# Nanobody replacements against holo-[acyl-carrier-protein] synthase

The target is holo-[acyl-carrier-protein] synthase from Chloroflexota.

Target sequence: MLSVGVDLTEIPRIRRALDRWGERFLRRIYTPAEVAYCRGRVPELAARFAAKEAISKALGTGLVGVSWVEMEVLADHRGKPLVALHGRALARARELGLDEWAISLTHTDATAAAFVVAMGSSQETRPGQP

Starting nanobody, numbered sequentially along the chain: QVQLVETGGGLVQAGGSLRLSCVASGGTSNIYFTGWFRQAPGKERDFVAGILLRNGNAYYQDSVKGRFTISRDNAKNTVYLQMNSLKPEDTAVYYCKAYVLRGSRGTGVEDVWGRGTLVTVSS

A model of the two together, with the target as the first chain:
Amino acid sequence: MLSVGVDLTEIPRIRRALDRWGERFLRRIYTPAEVAYCRGRVPELAARFAAKEAISKALGTGLVGVSWVEMEVLADHRGKPLVALHGRALARARELGLDEWAISLTHTDATAAAFVVAMGSSQETRPGQP
Amino acid sequence: QVQLVETGGGLVQAGGSLRLSCVASGGTSNIYFTGWFRQAPGKERDFVAGILLRNGNAYYQDSVKGRFTISRDNAKNTVYLQMNSLKPEDTAVYYCKAYVLRGSRGTGVEDVWGRGTLVTVSS
Repeated sequence: MLSVGVDLTEIPRIRRALDRWGERFLRRIYTPAEVAYCRGRVPELAARFAAKEAISKALGTGLVGVSWVEMEVLADHRGKPLVALHGRALARARELGLDEWAISLTHTDATAAAFVVAMGSSQETRPGQP
Repeated sequence: QVQLVETGGGLVQAGGSLRLSCVASGGTSNIYFTGWFRQAPGKERDFVAGILLRNGNAYYQDSVKGRFTISRDNAKNTVYLQMNSLKPEDTAVYYCKAYVLRGSRGTGVEDVWGRGTLVTVSS
């Protein structure tokens, strides 16, 4: 199985949410590890917001039945983004057989974007038949 | 399998200090984030402070900023919570939690909790 998700998030939208809700917004949307990584940088927060929406699209749920913090975006030692799923999001991925995930993030001054691909690395397909 | 043991809890008067330790064992190389949570009687478990083990970046709940400091000693597989200027509202059982990455290409994360250590701050 192969699944994809893409999303765009306006950076000023995230800035306004931070200005209005502060720490409540951060705790609702981001894990403590994501907040520690981003250190208040709004483009990075917006990219992760877009990433969670993209992941939810790849899971086929949208945001119904999974929460924002269950779709975590980490970074390796070189800053490459990685997907880490928890709770109901992880359970949904397992139900669909999606056990490999790749993600890319980017942003301009105004817009952050995320693109995710998920696949079932253990799923076998039969050779084609006419 | 990762196991966590908290130490350093106890009874202290308001204004005092304690240092909590969270010692990890068993497959510790895959821990990427360690956090402290606390649970007061009759309340939900709440985040206190956490640290990325790769680079030491930390995040604190607003109520503890400036009073608590989280740090790490990767050689000892230990994360510390230095708690200064303690208040009676800091009274809680403090839990250490580790996020452990599973697999080389998997997306699963194992949440590992310690058993907790009691901190009592008397007025």

Every structure and effect on binding described here comes from computation, not experiment.

## Step 1: N57I and G106R

N57I in CDR2 and G106R in CDR3 are together expected to hurt binding. The binder's Asn57 rests on target Ala36, in a helix, whereas Ile57 meets target Arg39 in the following loop. Arg106 only grazes the target's acidic Asp99 and Glu100, so its new charge seems to bring little. The starting design remains the current lead.

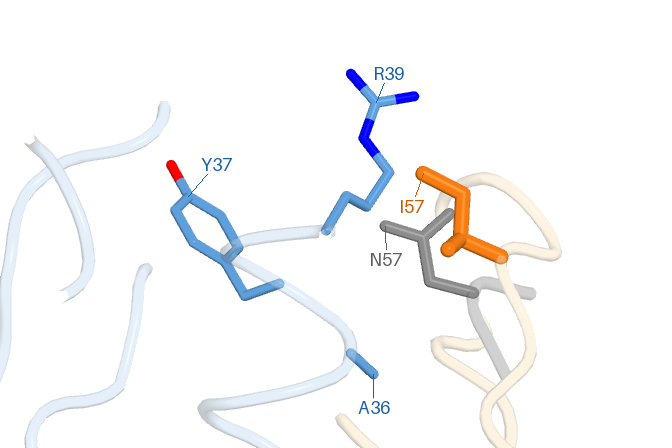
N57I, with the old side chain gray, the new one orange, and target Ala36, Tyr37 and Arg39 blue. The close-ups each come from a single predicted structure, whose polar contacts are dashed; the discussion ignores those that don't recur across predictions.

## Step 2: R54E and N57I

With R54E and N57I, both in CDR2, predicted affinity decreases sharply. The lead's Arg54 lies against target Asp76 and His77, but the variant cannot be placed reliably on the target. Losing a long, positive side chain beside an aspartate may contribute. The pair is dropped.

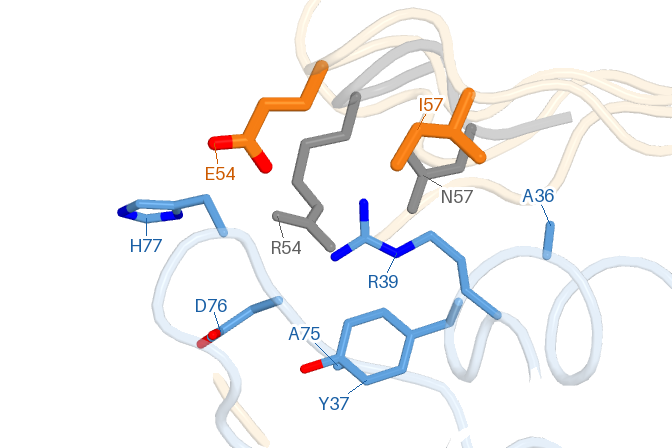
R54E and N57I near target Ala36, Arg39, Asp76 and His77.

## Step 3: R54S and N57I

Pairing R54S with N57I greatly reduces predicted binding. Again no dependable binding mode emerges, and the lead stands. Serine is neutral, so charge repulsion cannot explain both results at position 54. Both variants also carry Ile57, leaving the arginine's own importance unresolved.

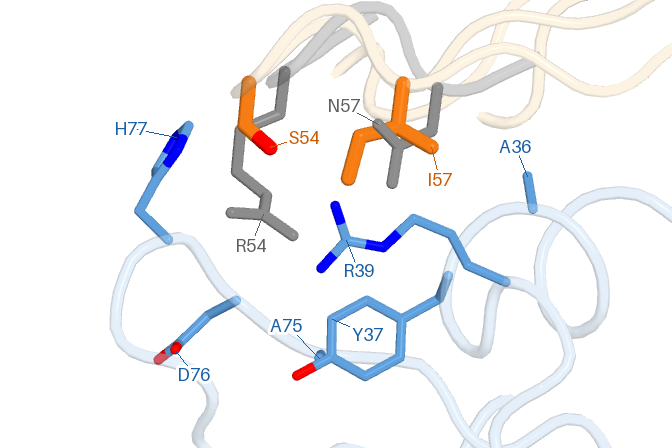
R54S and N57I near target Ala36, Arg39, Asp76 and His77.

## Step 4: N57W and G106Y

N57W and G106Y are predicted to stabilize the complex greatly. Trp57 trades target Ala36 for Tyr37 and Arg39, plausible partners for a broad aromatic ring. Tyr106 reaches target Leu82, where glycine had no lasting contact. Elsewhere, the binder's Tyr99 meets target Ala33, and its Arg105 gains a salt bridge to target Asp99.

Binder Tyr32 moves its hydrogen bond from target Glu72 to the Ala75 backbone, and binder Leu52 leaves target Ala33. Step 1 loses the same Glu72 and Ala33 contacts, so their loss alone does not decide the outcome. Both replacements enter the current lead and share the credit.

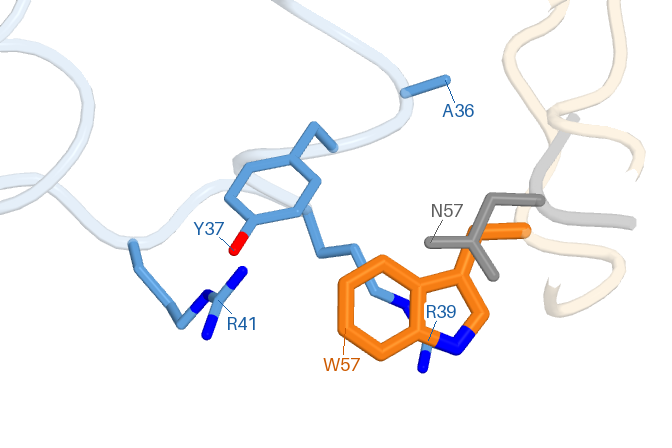
N57W beside target Ala36, Tyr37, Arg39 and Arg41.

## Step 5: F33V and L52M

Predicted affinity falls steeply with F33V in CDR1 and L52M in CDR2. In the lead, Phe33 covers target Pro32 and Ala33, while Leu52 touches Ala36 and Tyr37 on the same target helix. The variant finds no convincing placement, perhaps because small valine and flexible methionine fit that helix poorly. Neither is kept.

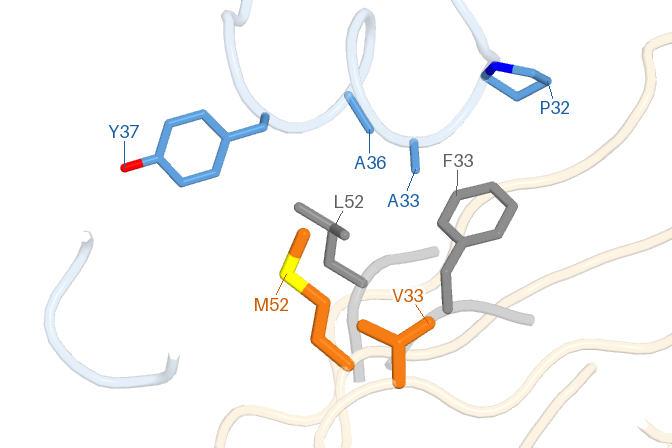
F33V and L52M with target Pro32, Ala33, Ala36 and Tyr37.

## Step 6: G103S

G103S in CDR3 leaves predicted binding essentially unchanged. Neither glycine nor serine engages the target consistently. Nearby, binder Thr107 gains target Val83, while binder Arg105 loses its salt bridge to target Glu100 and binder Tyr106 leaves target Leu82. The lead retains glycine.

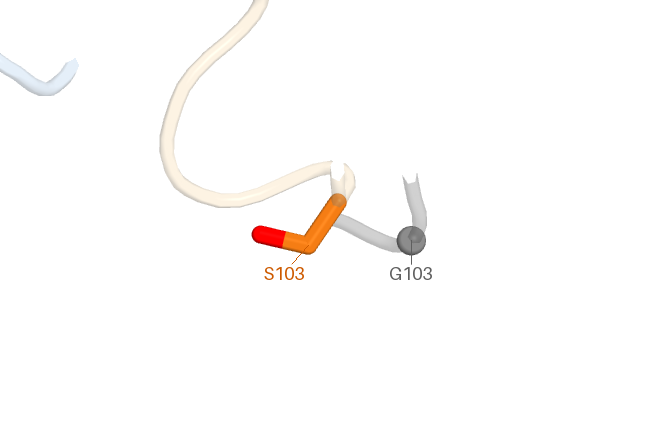
G103S, with no target residue near enough to draw.

## Step 7: F33I and R105I

F33I with R105I is expected to hurt binding severely. The ring over target Pro32 and Ala33 is removed, as is the arginine that forms salt bridges with target Asp99 and Glu100 and a hydrogen bond to the Asp99 backbone. With no trustworthy model of the bound variant, the cost cannot be assigned to either change. Both are discarded.

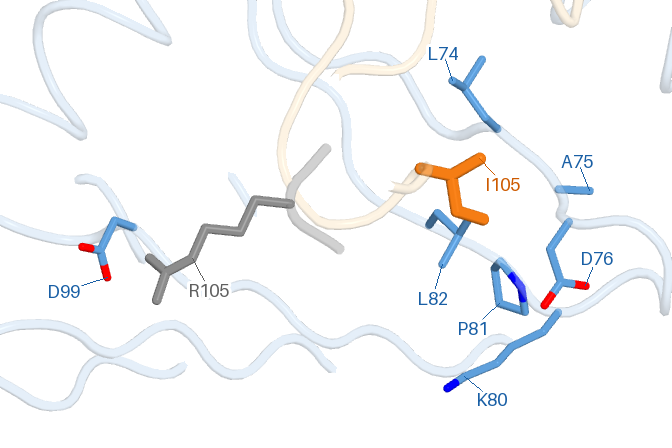
R105I, laid onto the earlier design's pose, near target Leu74, Lys80, Leu82 and Asp99.

## Step 8: L101I and T107S

Predicted affinity holds about level with L101I and T107S in CDR3. Binder Leu101 only brushes target Leu74, and isoleucine makes no persistent contact. Ser107 touches target Trp101 just as threonine does, so these conservative changes appear to disturb little. The lead stays as it is.

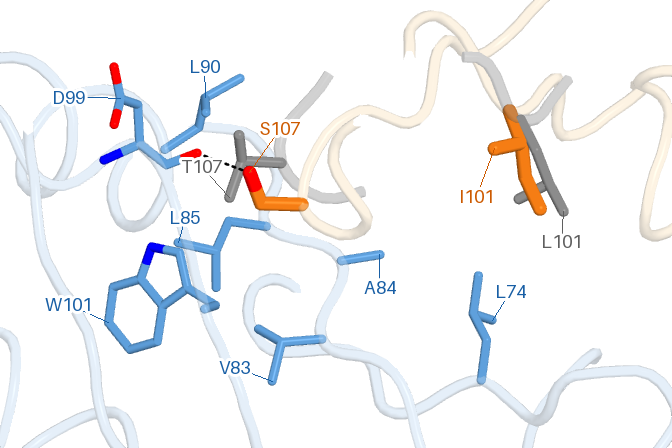
L101I and T107S near target Leu74, Leu85 and Trp101.

## Step 9: L52F and Y99F

L52F and Y99F are predicted to destabilize the complex strongly. The lead's Leu52 sits against target Ala36 and Tyr37, and its Tyr99, in CDR3, against target Ala33 and Glu72. The variant has no reliable bound arrangement to show whether the added bulk or the missing hydroxyl matters. Neither carries forward.

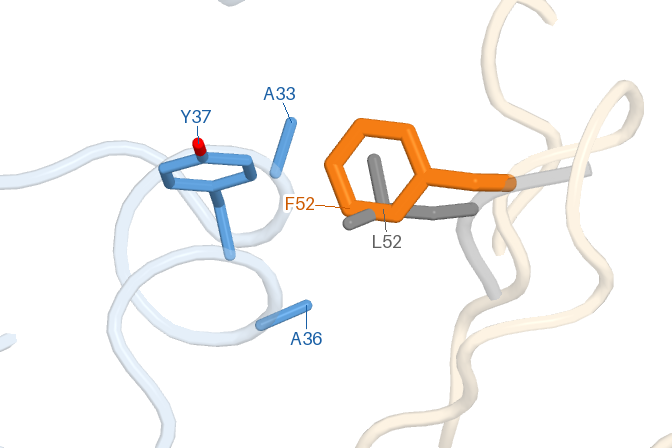
L52F beside target Ala33, Ala36 and Tyr37.

## Step 10: Y32I and F33H

Predicted binding is reduced by Y32I and F33H in CDR1, and the nanobody docks differently. Binder Tyr32 contacts target Leu74 and the Ala75 backbone, whereas Ile32 meets target Asp76 and Leu82. Binder His33 takes over the Ala75 hydrogen bond and touches target Tyr37 and Leu74 instead of Pro32 and Ala33. The original aromatic pair may help set the orientation, and it stays.

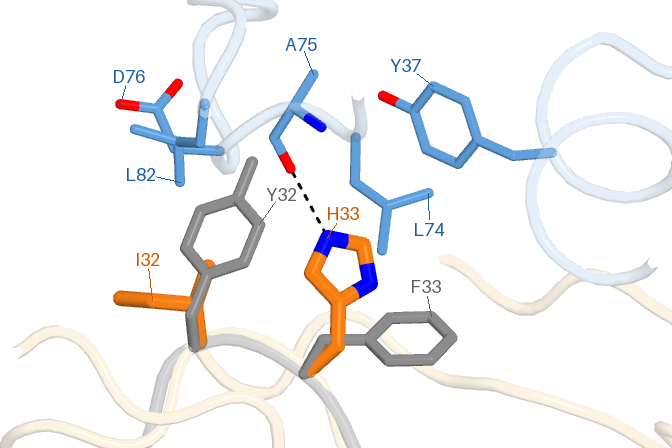
Y32I and F33H, with the old binder laid onto the new pose, near target Tyr37, Leu74, Ala75, Asp76 and Leu82.

## Step 11: W57I and R105N

W57I and R105N bring a large decrease in predicted affinity. They remove the ring lying against target Tyr37 and Arg39 and the charge paired with target Asp99 and Glu100. No credible complex results, and either loss could be responsible. The lead is unchanged.

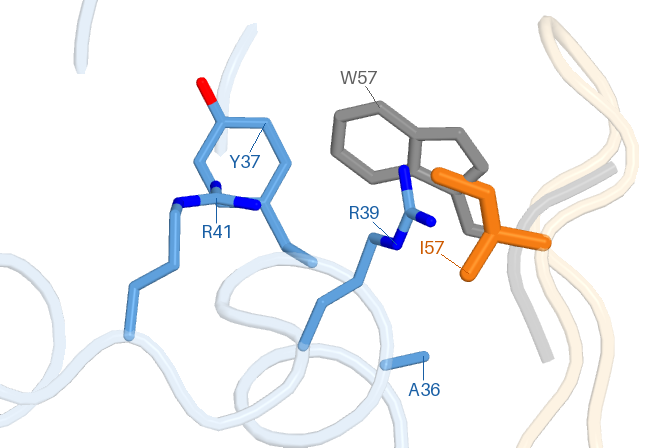
W57I beside target Ala36, Tyr37, Arg39 and Arg41.

## Step 12: L52F and Y106S

Combining L52F with Y106S is expected to hurt binding greatly. Phe52 keeps leucine's target partners, Ala36 and Tyr37. Ser106 gives up target Leu82 but touches Val83 and Trp101, with a hydrogen bond to the Val83 backbone. Binder Asp62 loses a backbone hydrogen bond to target Glu23. These contacts do not readily explain so large a drop, and the pair is set aside.

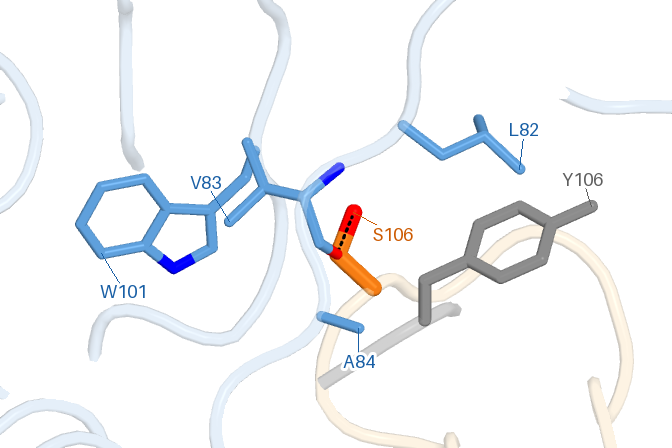
Y106S among target Leu82, Val83, Ala84 and Trp101.

## Step 13: T107V and G108V

With T107V and G108V in CDR3, predicted affinity increases. Position 107 moves from target Trp101 to Leu82, and binder Tyr106 shifts from target Leu82 to Asp99. Val108, like the glycine, has no regular partner. A nonpolar match with leucine or a stiffer loop could account for the gain. Both valines join the current lead.

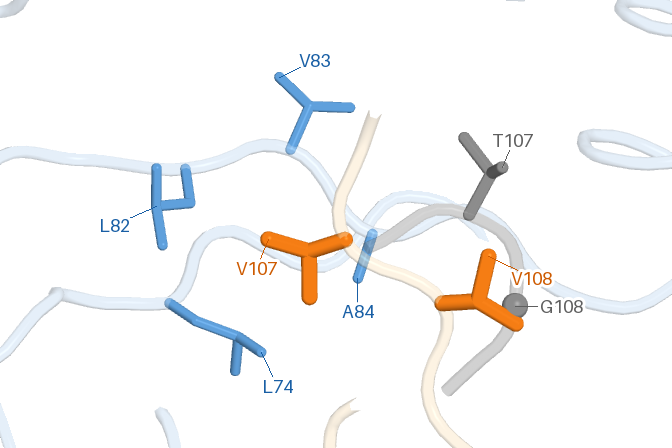
T107V and G108V, with the old binder laid onto the new pose, near target Leu74, Leu82, Val83 and Ala84.

## Step 14: R105Q

R105Q makes no appreciable difference to predicted binding. In this lead Arg105 leans on target Glu100, while glutamine makes no sustained contact. The charge thus looks dispensable here, hinting that the changes at positions 33 and 57 weigh more in steps 7 and 11, although those use an earlier lead. Arg105 remains.

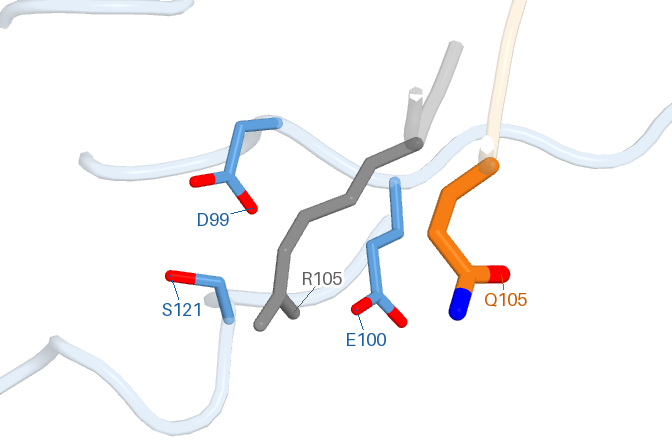
R105Q near target Asp99, Glu100 and Ser121.

## Step 15: T28I and L52F

Predicted binding is much reduced by T28I in CDR1 with L52F. Position 28 stays off the target, and Phe52 loses target Ala36 and Tyr37 as the nanobody shifts. Binder Phe33 and Tyr59 lift from target Pro32, and binder Asp46 loses its salt bridge to target Arg27. Every variant with Phe52 fares badly, suggesting that the ring is too bulky, though it is never tested alone. The lead stands.

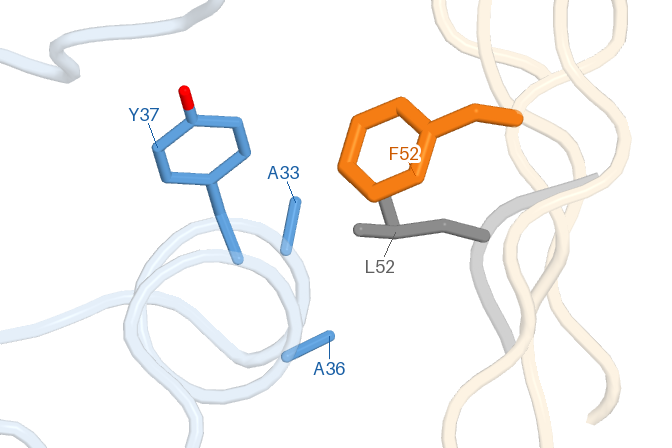
L52F with target Ala33, Ala36 and Tyr37.

## Step 16: Y99N

Y99N is expected to help binding. Binder Tyr99 touches target Ala33 and Glu72, while asparagine holds neither. Instead, binder Leu52 regains target Ala33, binder Tyr32 returns its hydrogen bond from target Ala75 to Glu72, and binder Val108 reaches target Leu90. The smaller side chain may give its neighbours room to settle. Asn99 is kept.

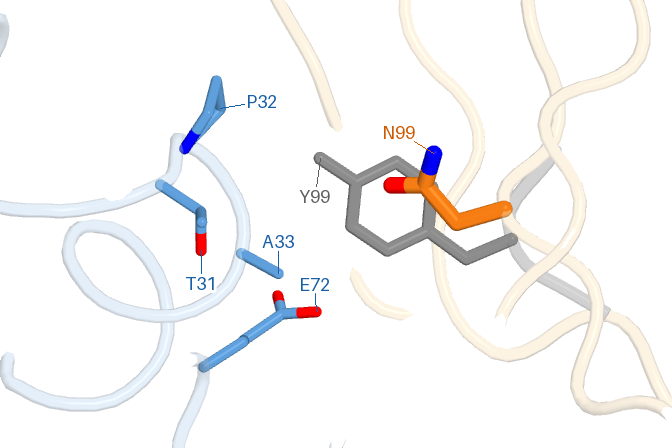
Y99N near target Thr31, Pro32, Ala33 and Glu72.

## N57W, Y99N, G106Y, T107V and G108V together

The best design overall carries these five replacements. Its predicted binding is far better than the starting nanobody's, and its interface is modelled with confidence.

Final sequence: QVQLVETGGGLVQAGGSLRLSCVASGGTSNIYFTGWFRQAPGKERDFVAGILLRNGWAYYQDSVKGRFTISRDNAKNTVYLQMNSLKPEDTAVYYCKANVLRGSRYVVVEDVWGRGTLVTVSS

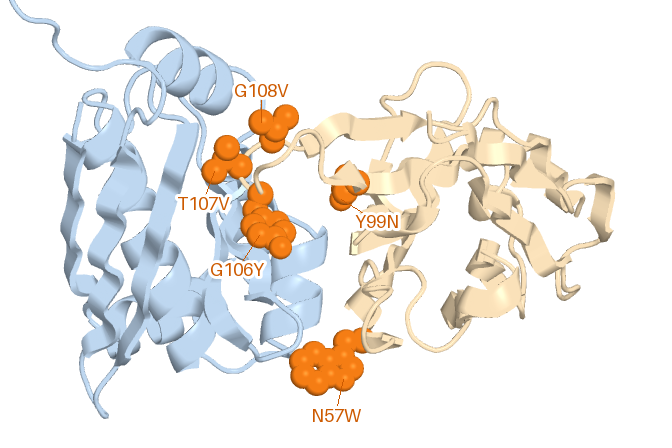
The final complex, with the target pale blue, the binder pale orange and the replaced side chains as orange spheres.

The predictions favor aromatic and nonpolar cover over the target surface from Pro32 to Arg39, supplied by the binder's Phe33, Phe47, Leu52, Trp57 and Tyr59. Polar contacts flank it: binder Tyr32 and Tyr59 hydrogen-bond to target Glu72 and Glu23, respectively, and binder Asp46 pairs with target Arg27. Binder Arg54 rests on target His77.

In CDR3, they favor asparagine over tyrosine at 99, Tyr106 as introduced with Trp57, and valines at 107 and 108. Val107 forms a main-chain hydrogen bond with target Leu85, while Val108 and Val109 meet target Leu90 and His86. Modest changes at binder positions 101, 103 and 105 appear tolerated.

The changes to avoid, all inferred from paired replacements in the binder, are phenylalanine at 52, isoleucine at 57, and the loss of Phe33 or Arg54.